The target is a nuclear transport factor 2 family protein from Kineosporia, and the sequence used here may be a single domain of it. The binder is a helical minibinder of 63 residues. Every structure below is a model, and every binding outcome is a prediction drawn from such models rather than a measurement.

Target sequence: MTTDLTTDHTTTLTALEARIQRLEDRAAIVDVVISYAAAIDRRDWDTWSSLFTDQVHVDFSEAGLPAADFPREQFVGFARQGLDPWPATQHLSPNHQVVIDGDEAVCYSSMYAQHHTEQGDYVMRGSYDNHLVRTANGWKIARLVQHVSWLEGDPRMATSS

Starting binder: MSYRDKIFELLEEGKISAYAFMYAMDTDAFDDDDLQEIYNEFVKGNLSKDESLEYVKKKKASK

Here is the predicted structure of the unmutated complex.
């Protein structure tokens, strides 16, 4: 076995840097998914908009909406108009499972989306598959797939009156 | 601007419901002529926000 200690240290540093990069990538991807839920409940539309690529594919077909491709501004407009009428919302997106393949990733999470009025609540329960890409500005959601396990309440409660 | 963009303006103005907007964005169901027809019904005053989802769903179902 060759005993070049300089080569051994360089190989070790390169391996450590790769491990750190993988841990940092996982943390950043999870933060995007957490920020999706937290920012929308705060109505922080600037932060929420920043989580997506310029074009985003959205598949909410299990909730009865068609899948479609959007310019980011139009998807954010949809979300704002859908969420702003609710006096309060609480989105929880836990149970993260991250798979990274180079500059692409998928993050599974649970979806617990609660919408409240004094007259009643609308609650979605299911999961998300978030497909992310690494960009110059960090990891961004390029494709969002919502899976619905069950729904409770009236989704039009805040907008029907 | 495109009719997709014009329908997005209706959404921002609160003239179409968010669900109706999402239904209208289904490119497998609606071409530009369909989007023009949807937009014109709102501009003519034939549809309110509350009627928007049912109208778009019915238009999709007739395809």
């Amino acid at each position: 076995m060759t005993t070049d200690l300089t080569t051994d240290h360089t190989t070790t540093l390169t391996a450590l840097e790769a491990r750190i990069q993988r841990l940092e990538d996982r943390a950043a991807i999870v933060d995007v998914v957490i920020s999706y839920a937290a920012a929308i409940d705060r109505r922080d539309w600037d932060t929420w908009s920043s989580l997506f690529t310029d074009q985003v594919h959205v598949d909410f077909s299990e909730a009865g909406l068609p899948a479609a491709d959007f310019p980011r501004e139009q998807f954010v407009g949809f979300a704002r108009q859908g969420l702003d009428p609710w006096p309060a919302t609480q989105h929880l997106s836990p149970n993260h499972q991250v798979v990274i393949d180079g500059d692409e990733a998928v993050c599974y999470s649970s979806m617990y989306a609660q919408h409240h009025t004094e007259q009643g609540d609308y609650v979605m329960r299911g999961s998300y598959d978030n497909h992310l890409v690494r960009t110059a500005n960090g990891w961004k959601i390029a494709r969002l797939v919502q899976h619905v396990s069950w729904l409770e309440g009236d989704p039009r409660m805040a907008t029907s009156s | 601007m495109s009719y997709r963009d014009k329908i997005f303006e209706l959404l921002e103005e609160g003239k179409i419901s968010a669900y109706a907007f999402m239904y209208a964005m289904d490119t497998d169901a609606f071409d530009d002529d369909d989007l023009q027809e949807i937009y014109n019904e709102f501009v003519k005053g034939n549809l309110s926000k509350d009627e928007s989802l049912e109208y778009v769903k019915k238009k999709k179902a007739s395809k």

The site on the target spans a strand bearing Val58, a loop with Phe60, Gly64, Leu65 and Pro66, a strand running through Asp69 and Phe70, and a helix from Glu73 to Gly82. The starting binder meets it mainly with its first two helices. Each mutant is built on the running best and compared with it.

## Mutant 1: L11Y + A18S

All told, the L11Y + A18S mutant is predicted to bind the target far more weakly. The binder's Leu11, in helix 1, and Ala18, in helix 2, both rest against the target's Phe78 and Gln81. After the swaps, the model cannot place the binder reliably. Tyrosine may crowd this shared patch, and serine brings a hydroxyl up to an aromatic face, but their effects cannot be separated. The starting design remains the running best.

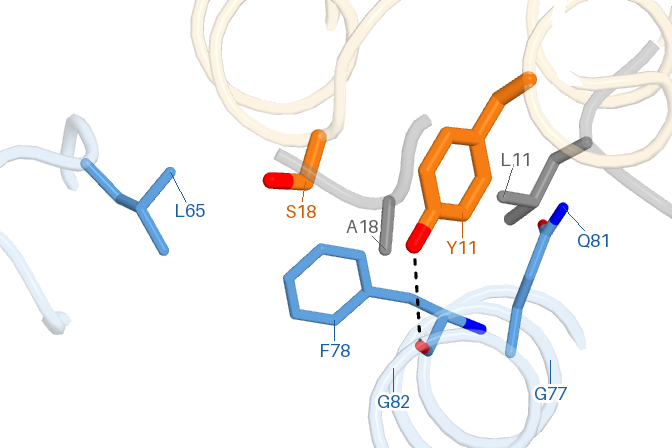
L11Y + A18S near the target's Phe78 and Gln81, with old side chains in gray, new ones in orange and target residues in blue. Throughout, dashed lines are the polar contacts of just the one model drawn; the text follows the consensus of the predictions, so the two can differ.

## Mutant 2: F8V + Y23F

Looking at F8V + Y23F, the predicted binding verdict is strongly unfavorable. The binder's Phe8, in helix 1, lies across the target's Glu73, Gln74 and Gly77. Its Tyr23, in helix 2, covers the target's Leu65 and Pro66 and hydrogen-bonds to the backbone of Gly64. Valine gives up the broad ring at position 8, while phenylalanine keeps the ring at 23 and drops the hydroxyl. No dependable complex emerges, and neither swap is kept.

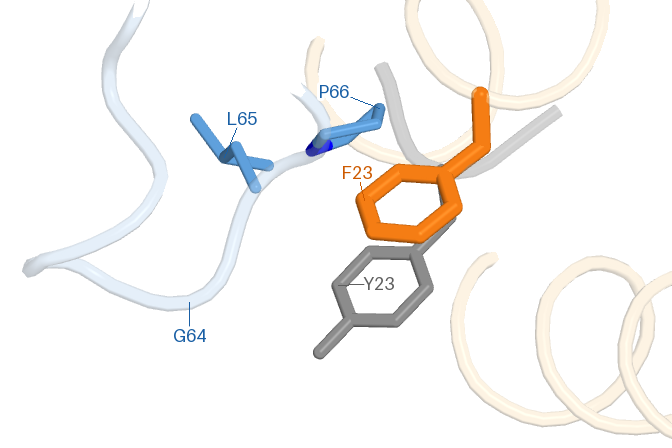
Y23F beside the target's Gly64, Leu65 and Pro66.

## Mutant 3: Y19M

It seems from the prediction that the Y19M mutant binds far less strongly than the running best. The binder's Tyr19, in helix 2, touches the target's Leu65 and Pro155. With methionine there, the binder's position becomes uncertain. This swap alone is responsible, although the old contacts do not explain why another sizable hydrophobic side chain fares so poorly. Tyr19 stays.

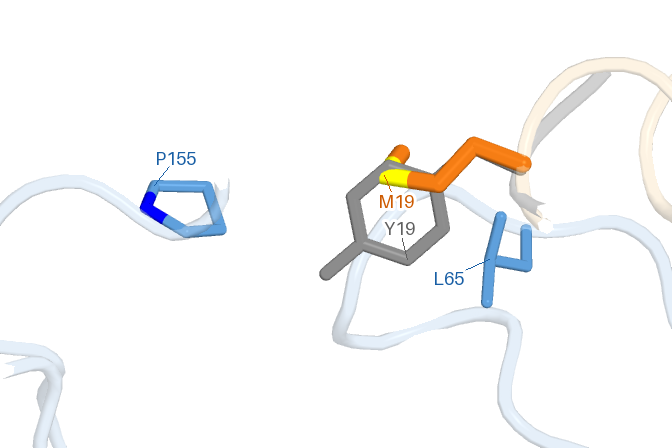
Y19M with the target's Leu65 and Pro155.

## Mutant 4: D5V + F8T

With D5V + F8T, this binder is expected to grip the target much worse. Both swaps fall in helix 1. Valine cannot make the hydrogen bond from the binder's Asp5 to the target's Gln74, and threonine offers the target helix much less surface than Phe8 does. Either loss could explain why the model finds no convincing fit, and the pair is dropped.

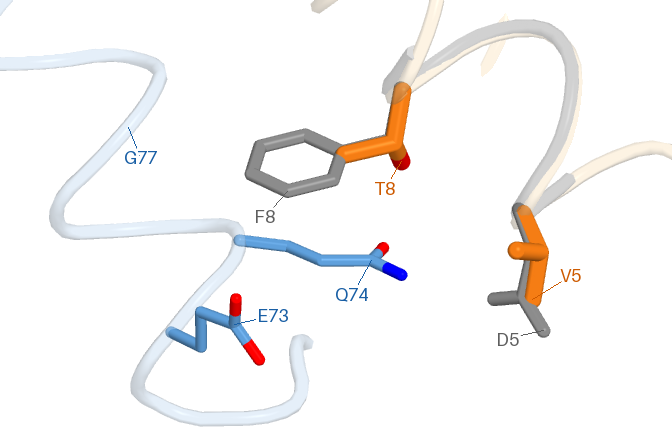
D5V + F8T laid onto the earlier design's pose, beside the target's Glu73, Gln74 and Gly77.

## Mutant 5: M22Q + Y23K

All told, M22Q + Y23K is computed to weaken binding greatly. The binder's Met22, in helix 2, reaches into a hydrophobic hollow formed by the target's Val58, Leu65, Phe70 and Phe78. Glutamine would have to shed water from its amide to sit there, and lysine replaces Tyr23's ring with a flexible, charged chain. Both plausibly suit this oily surface poorly. The mutant has no reliable placement and is set aside.

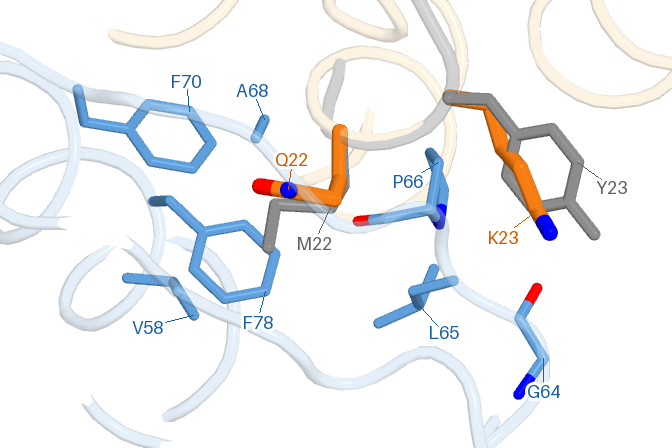
M22Q + Y23K laid onto the earlier design's pose, with the target's Val58, Leu65, Pro66, Phe70 and Phe78.

## Mutant 6: D5F + F8M

For D5F + F8M, the modeled verdict on binding is strongly unfavorable. The binder again loses the aspartate that hydrogen-bonds to the target's Gln74, and its flat ring at position 8 becomes a flexible chain. A new ring one turn away evidently does not compensate, as the model settles on no clear arrangement. The running best is unchanged.

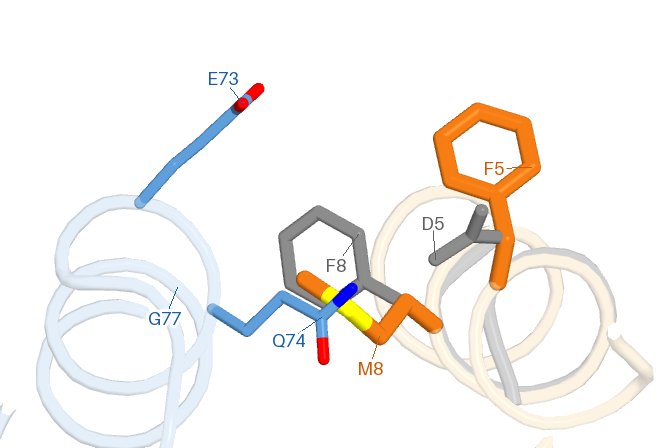
D5F + F8M laid onto the earlier design's pose, near the target's Glu73, Gln74 and Gly77.

## Mutant 7: F8L

The F8L mutant seems, in the model, to bind far less strongly than the running best. Even with nothing else changed, the binder can no longer be docked with confidence, so hydrophobicity at position 8 is not enough. The target's Gly77 has no side chain and leaves a flat opening on its helix. A phenyl ring probably covers that opening in a way branched leucine cannot. Phe8 is retained.

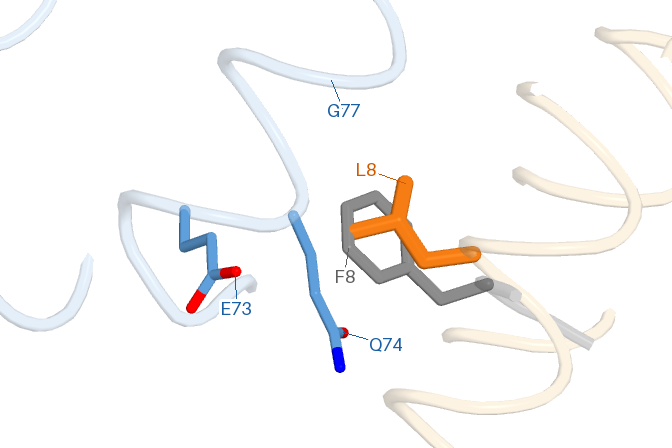
F8L facing the target's Glu73, Gln74 and Gly77.

## Mutant 8: R4A + A18S

With R4A + A18S, the binder's predicted grip is much worse. Its Arg4, in helix 1, hydrogen-bonds to the target's Gln74 and the backbone of Asp69, and alanine can do neither. Serine again adds polarity next to the target's Phe78. The resulting complex is poorly defined, and both swaps are discarded. Since A18S appears only in pairs, its own cost is unknown.

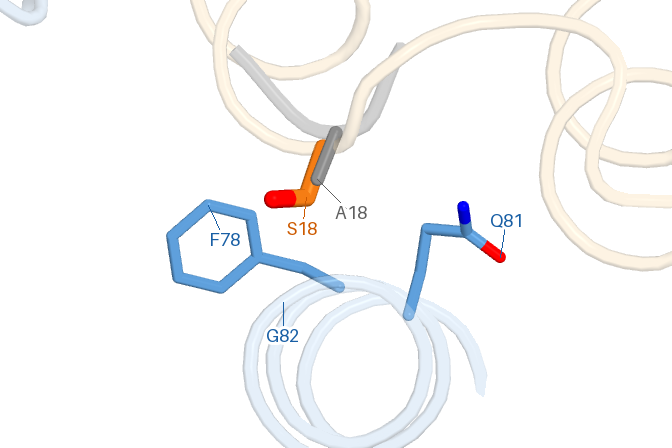
A18S beside the target's Phe78, Gln81 and Gly82.

## Mutant 9: E12D + F21M

All told, the E12D + F21M mutant is expected to bind far more weakly. The binder's Glu12, in helix 1, sits close to the like charge of the target's Glu73, and aspartate keeps that charge on a shorter side chain that is less suited to helices. The binder's Phe21, in helix 2, meets the target's Phe70 and Phe78, where methionine would forfeit ring-to-ring contact. Either could underlie the loss of a trustworthy fit. The starting design stands.

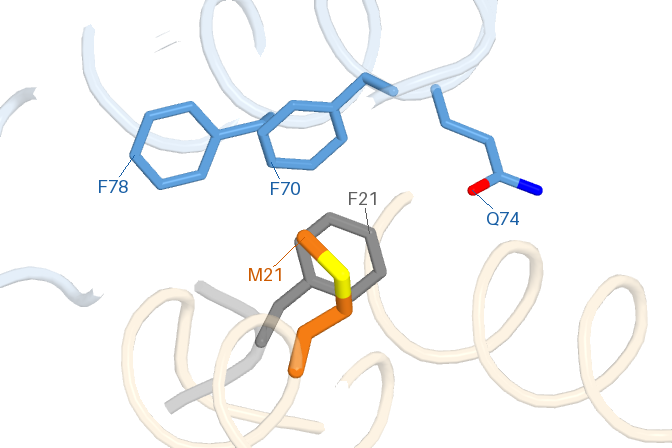
F21M with the target's Phe70, Gln74 and Phe78.

## Mutant 10: M22F + Y23W

Looking at M22F + Y23W, the computed binding verdict is strongly favorable. The binder's Phe22 keeps methionine's contacts with the target's Val58, Leu65, Phe70 and Phe78, and also reaches Phe60 and Pro66. Trp23 touches only Pro66, giving up tyrosine's contact with Leu65 and its hydrogen bond to Gly64. Fuller filling of the hollow by Phe22 is the likeliest explanation, though neither swap is tested alone.

Elsewhere, the binder's Arg4 now leans on the target's Gln74, and its Asp50 forms a salt bridge with the target's Arg156. The binder's Leu11 and Tyr19 lose touch with the target's Phe78 and Pro155, respectively. This mutant becomes the running best.

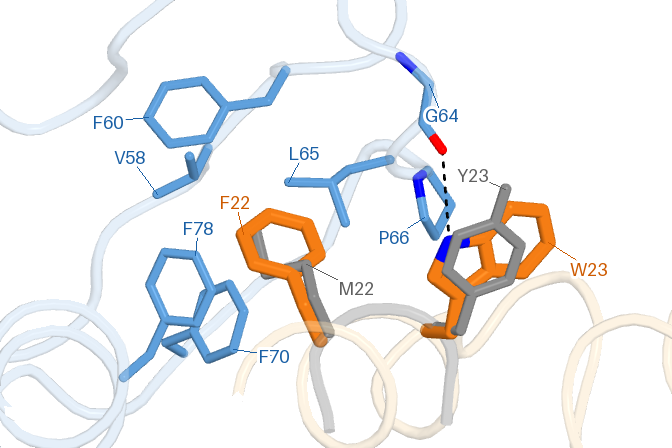
M22F + Y23W among the target's Val58, Phe60, Leu65, Pro66, Phe70 and Phe78.

## Mutant 11: F8T + K60I

It appears that F8T + K60I leaves predicted binding far weaker than in the running best. The binder's Lys60, in helix 4, only grazes the target's Pro66, whereas Phe8 still lies over Glu73, Gln74 and Gly77. The model cannot position this mutant with any assurance. Given F8L, the missing ring is the main suspect, though isoleucine may contribute. Neither swap goes forward.

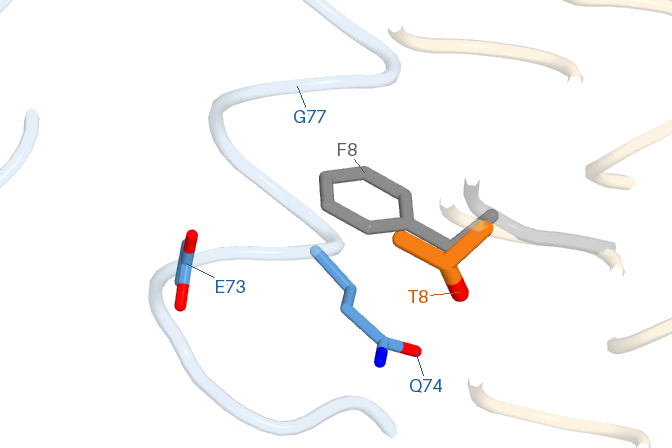
F8T laid onto the earlier design's pose, opposite the target's Glu73, Gln74 and Gly77.

## Mutant 12: T27D

With T27D, this binder is predicted to grip the target better. The binder's Thr27, in the loop after helix 2, has no consistent contact with the target, and Asp27 merely brushes the target's Asp69. A faint contact between like charges does not explain the gain. The swap joins the running best.

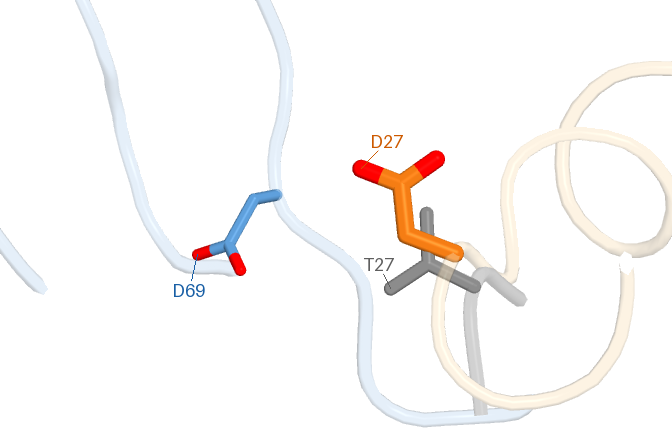
T27D near the target's Asp69.

## Mutant 13: D50N

All told, the D50N mutant's expected binding is essentially unchanged. In the running best, the binder's Asp50, in helix 4, makes only glancing contact with the target's Arg156 and Ser161, and neutral asparagine makes no lasting contact at all. The salt bridge seen earlier therefore probably contributes little. Asp50 stays.

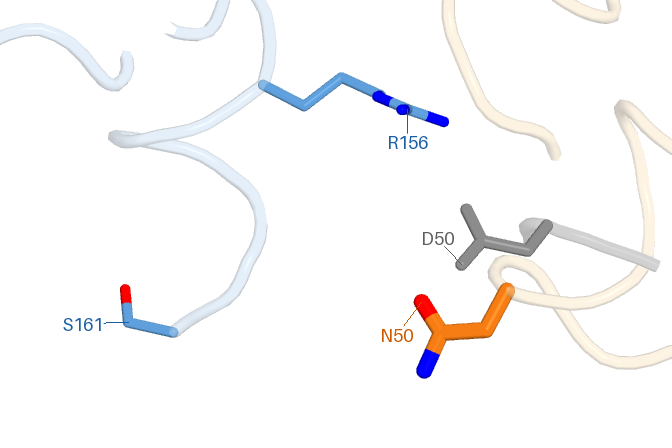
D50N with the target's Arg156 and Ser161.

## Mutant 14: F8N + Y19Q

For F8N + Y19Q, the predicted verdict is strongly unfavorable. Two binder rings become polar amides: Phe8 on the target helix, and Tyr19, which now lies against the target's Leu65 and Arg156. No credible binding arrangement remains. Losing the cover over the target's Gly77 could be enough, so this says little about glutamine at 19. The pair is not kept.

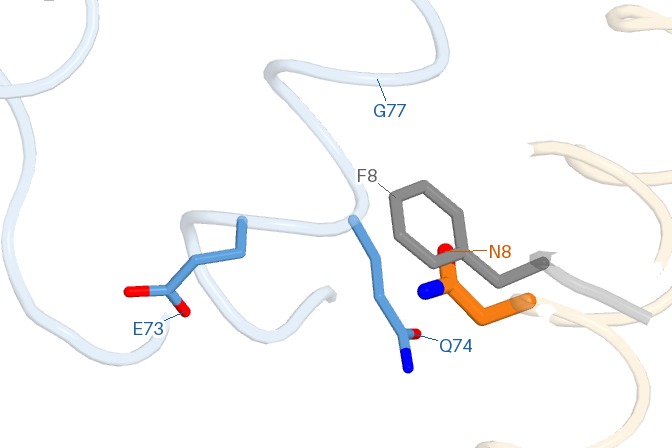
F8N beside the target's Glu73, Gln74 and Gly77.

## Mutant 15: F8Y + F22K

The F8Y + F22K mutant seems, by the prediction, to bind far less strongly than the running best. Tyrosine preserves the binder's ring at position 8 and adds a hydroxyl. Lysine puts a charge where Phe22 fills the target's hydrophobic hollow, which is probably costly enough to obscure any effect of tyrosine. The binder's placement is unresolved, and both phenylalanines stay.

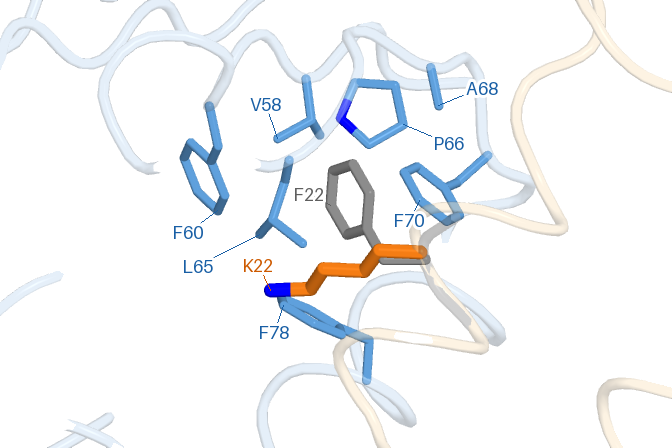
F22K laid onto the earlier design's pose, among the target's Val58, Phe60, Leu65, Phe70 and Phe78.

## Mutant 16: E12D + F22R

With E12D + F22R, the modeled grip on the target is much worse. In the running best, the binder's Glu12 forms a salt bridge with the target's Arg80, which shorter aspartate may not reach. Arginine at 22 has a flat end, but its charge would face the same nonpolar lining as lysine's. The model yields no secure fit, the blame cannot be divided, and the mutant is dropped.

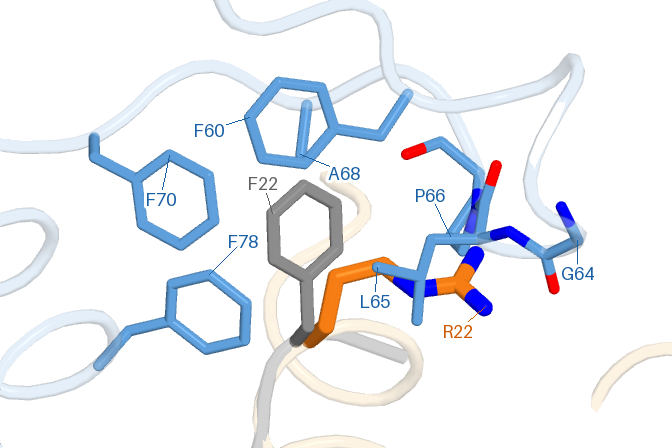
F22R laid onto the earlier design's pose, with the target's Phe60, Leu65, Pro66, Phe70 and Phe78.

## Mutant 17: Y19D + W23F

All told, the Y19D + W23F mutant is predicted to bind more strongly. The binder's Phe23 lies along the target's Gly64, Leu65 and Pro66, where Trp23 met only Pro66. Its Asp19 keeps contact with the target's Leu65 but loses tyrosine's contact with Arg156. Meanwhile, the binder's Leu11 gains the target's Gly77, and its Glu12 loses the salt bridge to Arg80.

The smaller ring may fit the loop better, though neither swap can claim the gain alone. The result does suggest that F8V was the chief problem in F8V + Y23F. The contacts leave open why aspartate is accepted at 19 when methionine fared badly in the starting design. Both swaps are carried forward.

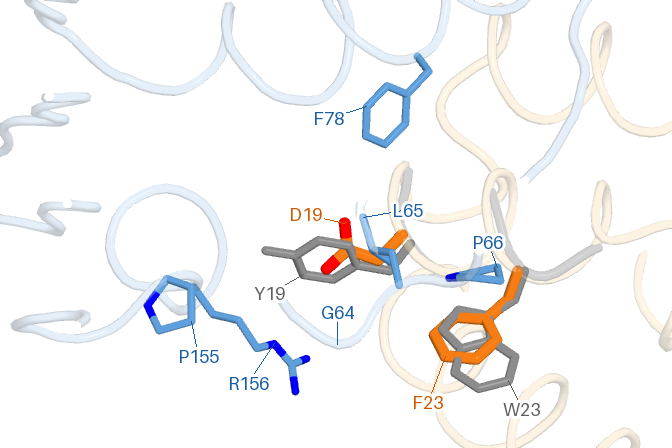
Y19D + W23F with the target's Gly64, Leu65, Pro66 and Arg156.

## The overall best design

The overall best carries Y19D + M22F + Y23F + T27D. Its interface is modeled with confidence, and its predicted binding is far stronger than that of the starting design.

Final binder: MSYRDKIFELLEEGKISADAFFFAMDDDAFDDDDLQEIYNEFVKGNLSKDESLEYVKKKKASK

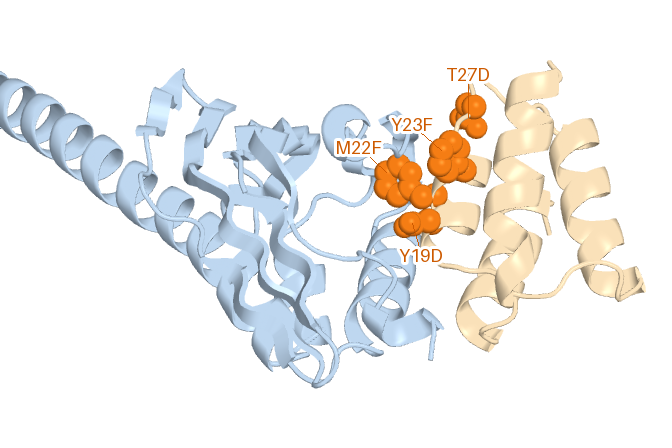
The whole final complex, with the target in pale blue, the binder in pale orange and the side chains that differ from the start as orange spheres.

## What the target wants

The predictions favor a binder built around aromatic contacts. Phenylalanine at binder position 22 fills the hollow lined by the target's Val58, Phe60, Leu65, Pro66, Phe70 and Phe78. Phe21 adjoins it against the target's Phe70, Gln74 and Phe78, and Phe23 follows the target's Gly64 to Pro66 loop without needing a hydroxyl. On helix 1, Phe8 covers the target's Gly77, and even leucine is a poor substitute.

Around that core, the favored design keeps nonpolar Leu11, Ala18 and Met25, along with hydrogen bonds from Arg4 to the backbone of the target's Asp69 and from Asp5 to the target's Gln74. None of these is tested alone. Aspartate is favored at binder position 27 for unclear reasons and accepted at 19 alongside Phe23, while the charge at 50 appears dispensable. Above all, the predictions argue against removing the ring at position 8 or putting a polar or charged side chain at 22.